# Side-chain changes in a minibinder against a DUF5615 protein

The target is a bacterial DUF5615 domain-containing protein.

Target sequence: MKCLIDNQLPPALARFLTSRGVEAIHVTEVGLAEARDRDIWNYTLEHNYVLVTKDDDFLNISSQSPGGQFVWVRLGNCRAPELLQAFDRVWSATEACLNKGDRVVEIR

Starting binder sequence: SKERLKRFQKLLKKLVKENKEELKKLVKTKNFKELFLKVLEKSPDFKKIEDDDMYMDLFVYFIDLMYGIVLGKNFKYRYKRIRV

Predicted starting complex, target first:
Amino acid sequence: MKCLIDNQLPPALARFLTSRGVEAIHVTEVGLAEARDRDIWNYTLEHNYVLVTKDDDFLNISSQSPGGQFVWVRLGNCRAPELLQAFDRVWSATEACLNKGDRVVEIR
Amino acid sequence: SKERLKRFQKLLKKLVKENKEELKKLVKTKNFKELFLKVLEKSPDFKKIEDDDMYMDLFVYFIDLMYGIVLGKNFKYRYKRIRV
Repeated sequence: MKCLIDNQLPPALARFLTSRGVEAIHVTEVGLAEARDRDIWNYTLEHNYVLVTKDDDFLNISSQSPGGQFVWVRLGNCRAPELLQAFDRVWSATEACLNKGDRVVEIR
Repeated sequence: SKERLKRFQKLLKKLVKENKEELKKLVKTKNFKELFLKVLEKSPDFKKIEDDDMYMDLFVYFIDLMYGIVLGKNFKYRYKRIRV
């Protein structure tokens, strides 16, 4: 499994997932920091990433897509340490859902 | 509540069925979110949607209805919620 971390989420999340043995990069690492949501989505399809994002626009984008998966982060106003703690608590369950073929895994 | 969501889903399914040909035409130029909003406008009952969770659950169900009823495709938009 490979993860692409969207711009609204910190690069530290990519490092956290990497420390758990999950290949993860932030959009800034691939020149997508200012990309449109559709361009980000197309990149995830082309390179077989799971997108990790706070943006609900990807529900609409993915709904008419032939494939692709994303994690929808709905943790409210949350600093990086709190975000990483939340991911530490739920990542095993999240990964299991993604491996079963769930298109969207919402974390809230 | 769970019972209220089921009532909205039943109403949504009824409206999608009744407007199948219109939706089939519109999907050529409009995305599913736009179509969803148009269907919600057909009944004032949807103004009673309680929160964002219910709105999103209905949208996920609408995606399945579009594929199953309108477009005739065997597709499930698999959605899972995990609480921290």

The structures and binding effects described here may be plausible, but all are computed rather than measured.

## I63L+R81K

The first mutant, I63L+R81K, underperforms the starting template in silico. In binder helix 4, L63 rests against target S63 as the isoleucine does. On the binder's strand, K81 loses the arginine's salt bridge to target E106 and its packing on target R108, yet stays near R108's positive charge. Keeping the repulsion without the ion pair may be the cost, though the two changes are not tested separately.

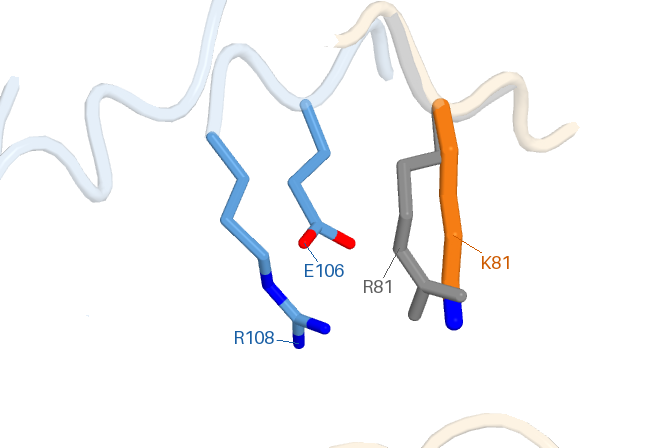
R81K beside target E106 and R108, with the old side chain in gray, the new one in orange and target residues in blue. Only one of the repeated predictions is pictured each time, with dashes for its possible hydrogen bonds; the text goes by what most predictions agree on, which may be fewer bonds.

## F32L+Y77F

With F32L+Y77F, computed binding goes up, and this mutant becomes the template. In binder helix 2, L32 preserves the contacts with target S63 and Q64. In the loop before the strand, F77 lacks the hydroxyl that hydrogen-bonds to target S62 and packs against that serine instead, still touching target L59, S63, R103 and V104. The hydroxyl appears dispensable, but either change could supply the gain.

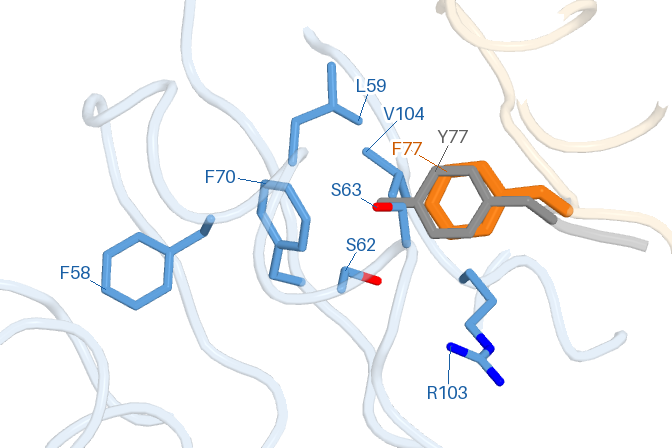
Y77F among target L59, S62, S63, R103 and V104.

## R78L+R81L

Computed binding goes down with R78L+R81L, so the template stays. Binder loop residue 78 keeps its backbone pairing with target R103 and V104 but loses a hydrogen bond to the backbone of target K100. Binder L81 cannot form the salt bridge to target E106. Both changes remove a positive charge beside an acidic target residue (D102 and E106, respectively), a plausible reason for the decline.

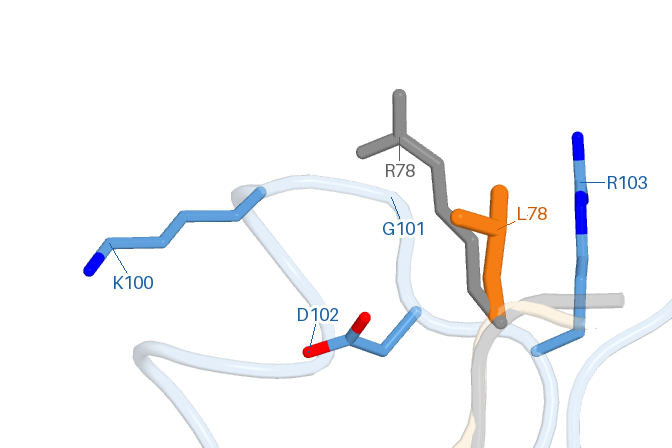
R78L next to target K100, G101, D102 and R103.

## D52Y

The helix 4 mutant D52Y underperforms in silico and is set aside. Binder D52 forms a salt bridge with target R74, whereas the tyrosine hydrogen-bonds to target D56. That bond, even with new contacts elsewhere along the helix, seems a poor trade for the charge pair.

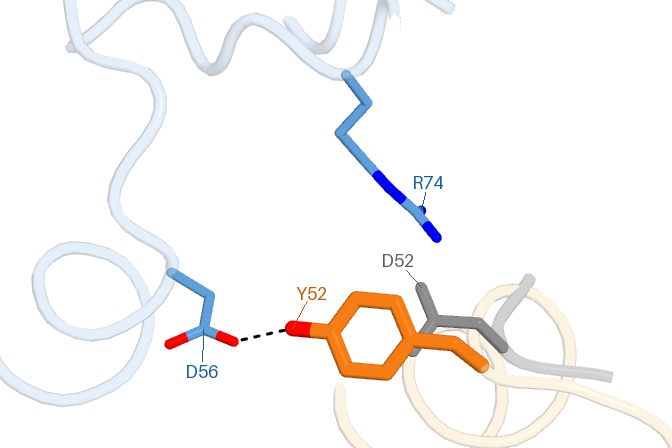
D52Y near target D56 and R74, with the old binder laid onto the new pose.

## R83A

R83A, near the end of the binder's strand, sends computed binding sharply down. Arginine and alanine alike only graze target V90 and R108, so the contacts do not explain the drop. The template keeps R83, a reminder that light contact does not guarantee a position is free to change.

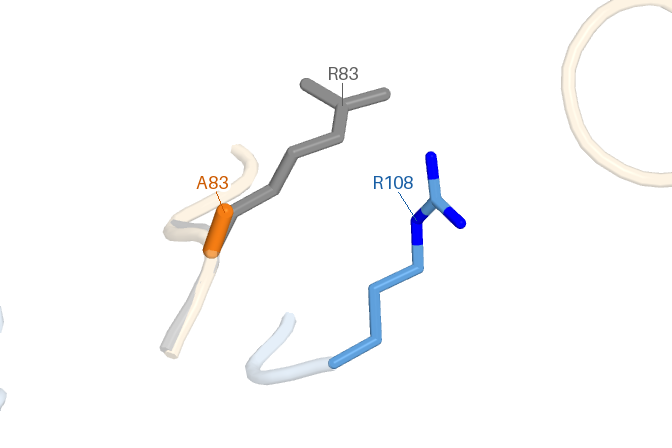
R83A beside target R108.

## D52I

D52I underperforms the template in silico by a wide margin. The salt bridge to target R74 gives way to a glancing touch, and binder L32 stops packing on target Q64. Since tyrosine and isoleucine both fall short here, the negative charge is probably what matters. Isoleucine may fare worse because its side chain offers no hydrogen bond in return.

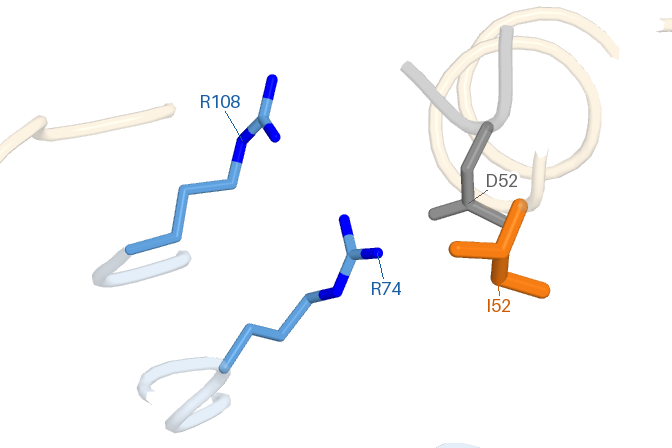
D52I near target R74 and R108.

## Y79D+K80R

For the strand mutant Y79D+K80R, computed binding goes far down. In the template, Y79 lies against target L59, W72, V104 and E106 and hydrogen-bonds to E106, while binder K80 pairs its backbone with target V104 and E106. The mutant cannot be placed reliably, so its contacts are unknown. Replacing an aromatic ring with a carboxylate near target E106 is a likely problem, although K80R may contribute.

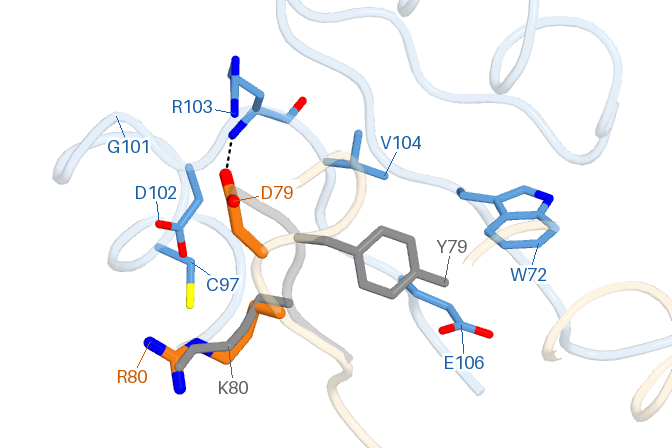
Y79D+K80R with target W72, C97, D102, V104 and E106.

## F59G+I63M

F59G+I63M, both in helix 4, strongly underperforms in silico. Binder F59 brushes target L59 and N60, whereas glycine makes no lasting contact. At binder position 63, packing on target S63 fades to a light touch on L59 and S63. Thinner packing could explain the result, as could glycine's tendency to destabilize helices.

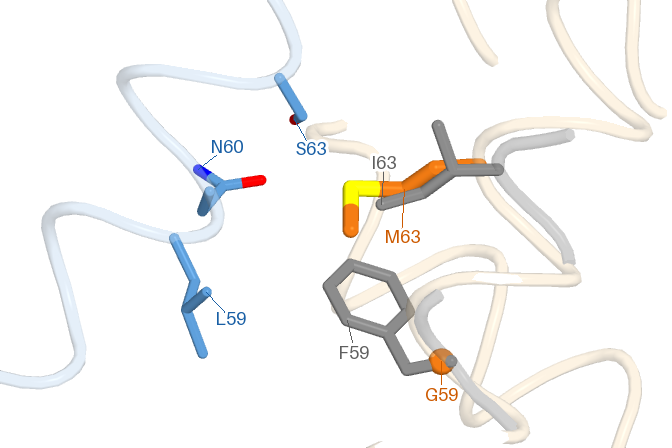
F59G+I63M opposite target L59, N60 and S63.

## R81E

Reversing a strand charge with R81E brings computed binding down steeply. The glutamate gains a salt bridge to target R108 but now faces a like charge in target E106, the arginine's former partner. Helix 4 contacts also rearrange, and binder D52 loses its bridge to target R74. Along with the lysine and leucine mutants, this suggests that position 81 does best when it pairs with target E106.

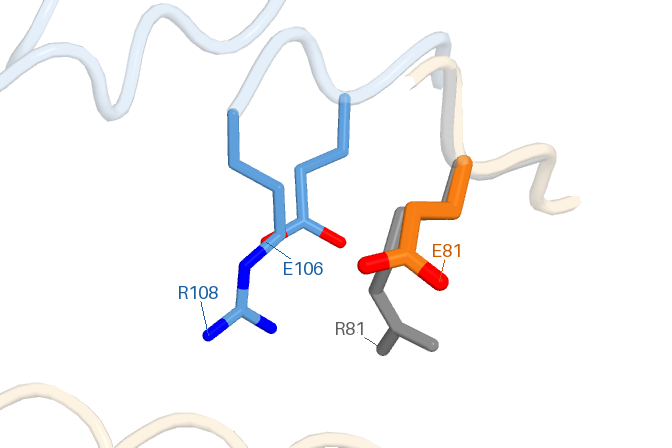
R81E alongside target E106 and R108.

## R78W

The loop mutant R78W underperforms heavily in silico. Backbone pairing with target R103 and V104 survives, but tryptophan leans on R103, giving up the contact with target D102 and the hydrogen bond to target K100. The bridge from binder D52 to target R74 also disappears. A bulky neutral ring seems a poor substitute for a flexible cation beside the acidic target loop.

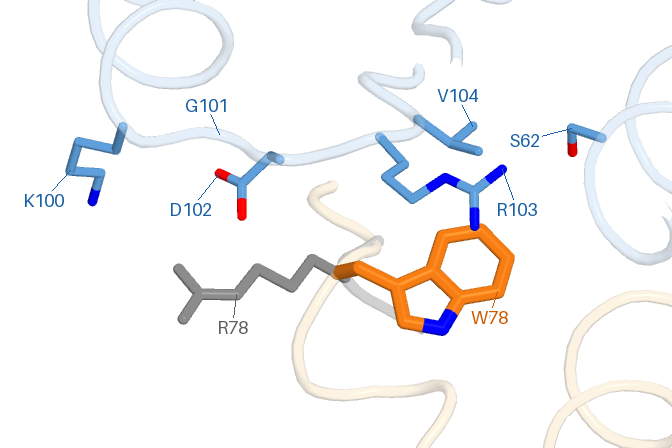
R78W with target K100, D102, R103 and V104.

## K73I+R78K

K73I+R78K outperforms the template in silico, and both loop changes are carried forward. Binder position 73 has no persistent target contact before or after. Binder K78 retains the backbone pairing and the packing on target D102, without the hydrogen bond to target K100. Positive charge may therefore matter more here than that bond. The contacts do not clearly account for the gain, which could come from either change.

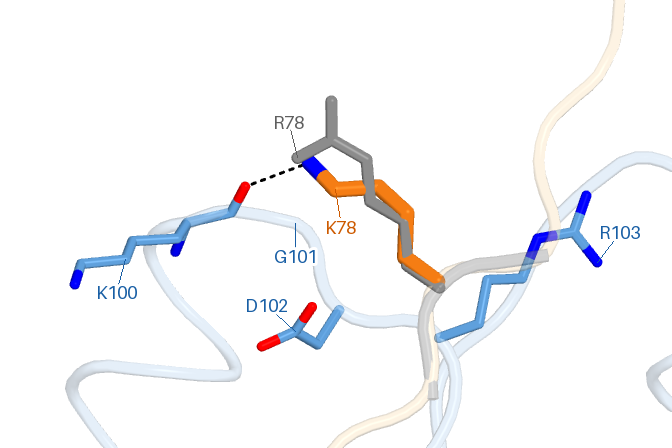
R78K next to target K100, G101, D102 and R103.

## F75Y

Adding a hydroxyl with F75Y makes computed binding go down. The binder's loop phenylalanine packs against target R103, whereas tyrosine hydrogen-bonds to it. An exposed hydrogen bond competes with water and may be worth less than the packing it replaces. The template keeps F75.

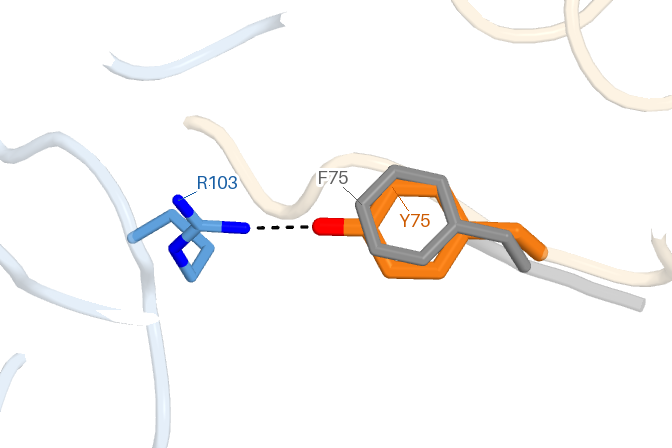
F75Y beside target R103.

## K78D+V84E

K78D+V84E greatly underperforms in silico, and no dependable bound arrangement emerges. In the template, the terminal V84 nestles among target L75, A86, R89 and V90, and binder K78 lies against target D102. The changes would put one carboxylate in a largely nonpolar patch and another beside an acid. Either mismatch could be responsible.

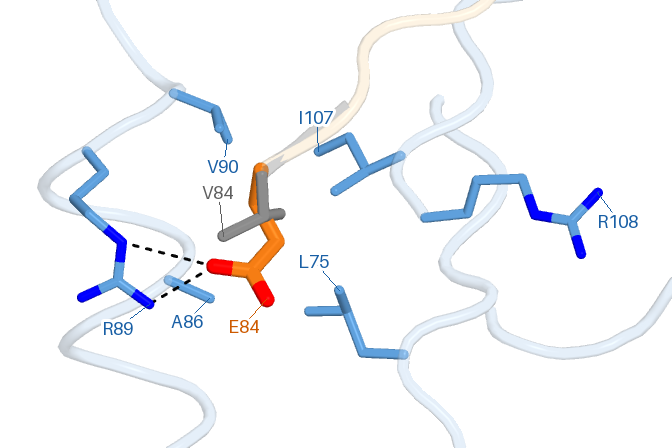
V84E with target L75, A86, R89, V90 and R108.

## F59L+Y79V

Computed binding goes down markedly with F59L+Y79V, and this mutant's position on the target is also uncertain. In the template, F59 only skims target N60, while binder Y79 covers target L59, V104 and E106 and hydrogen-bonds to E106. Valine has neither the reach nor the hydroxyl for that role. Both mutants lacking Y79 fare badly, which suggests it is an anchor, though each carries a second change.

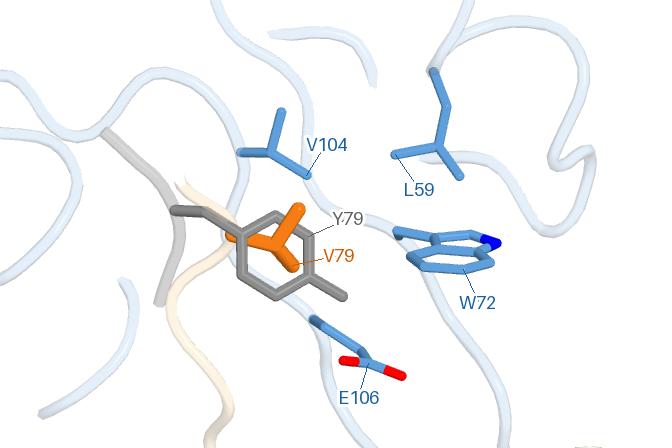
Y79V with target L59, W72, V104 and E106.

## V27N+V84Y

The mutant V27N+V84Y underperforms severely in silico. Binder position 27, in helix 1, remains at the fringe of target Q64. Binder Y84 keeps all of valine's partners, including the backbone bond to target R108, while binder F75 comes off target R103. These contacts hardly explain so large a drop. The ring might crowd its site, or asparagine might unsettle the helix.

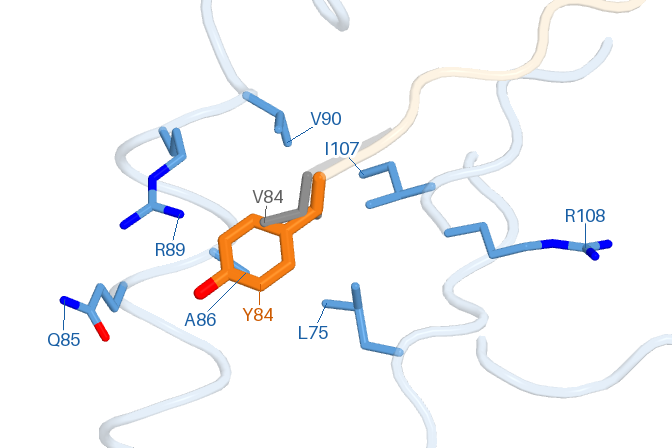
V84Y among target L75, A86, R89, V90 and R108.

## M56I

With M56I in helix 4, computed binding goes up, giving a new template. Isoleucine stays on target W72 but leaves target L59, which binder F59 now packs against. Binder N31 gains a hydrogen bond to target N60, and binder D53 a salt bridge to target R74. Binder D52 loses both a repulsion from target E106 and a bridge to target R108, and binder F75 leaves target R103. The shorter, branched side chain may let the helices seat more favorably.

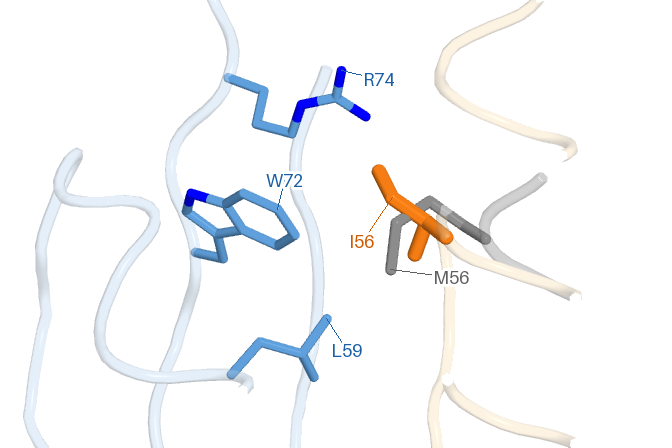
M56I near target L59, W72 and R74.

## N31S

N31S leaves computed binding essentially unchanged, and the template keeps N31. In the binder loop before helix 2, serine preserves the hydrogen bond to target N60 without asparagine's packing on it. Either small polar side chain appears adequate.

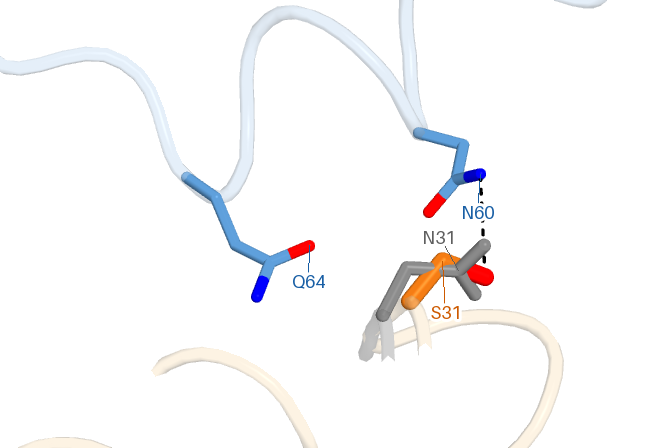
N31S near target N60 and Q64.

## The final design

The best design carries F32L+M56I+K73I+Y77F+R78K and far outperforms the starting binder in silico, with a confidently predicted interface.

Final binder sequence: SKERLKRFQKLLKKLVKENKEELKKLVKTKNLKELFLKVLEKSPDFKKIEDDDMYIDLFVYFIDLMYGIVLGINFKFKYKRIRV

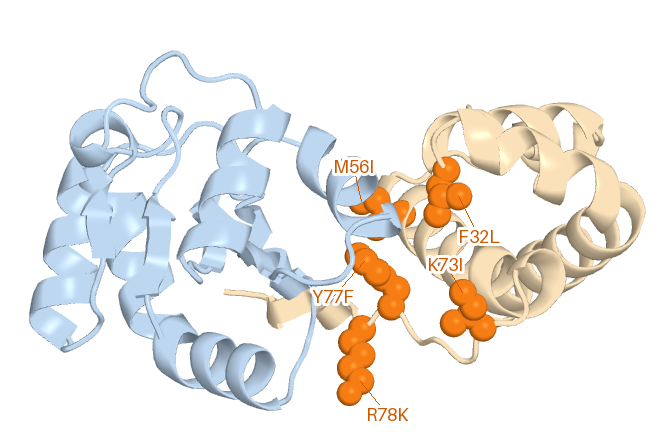
The whole final complex, with the target in pale blue, the binder in pale orange and side chains that differ from the start as orange spheres.

## What this target wants from a binder

The predictions favor an extended segment, binder residues 78 to 84, whose backbone pairs with target R103, V104, E106 and R108. Aromatic binder residues F77 and Y79 cover the surface around target L59 and V104, with the Y79 hydroxyl reaching target E106. Aliphatic binder residues I82 and V84 occupy the patch around target V90.

The binder's helices add mostly nonpolar packing: I56 on target W72, F59 on target L59 and N60, and L32 and I63 on target S63. A small polar residue at binder position 31 suits target N60.

For charges, the predictions favor aspartate at binder position 52 facing target R74, lysine or arginine at 78 beside target D102, and arginine at 81 paired with target E106. Binder R83 is also preferred over alanine, for unclear reasons.

Single changes argue against neutral replacements for binder D52, tryptophan at 78, charge reversal at 81 and tyrosine at 75. Paired changes suggest, less directly, avoiding smaller side chains at binder positions 59 and 79, an acid at 78, and acidic or bulky residues at 84. A new hydrogen bond or salt bridge need not raise predicted binding when it displaces a better contact.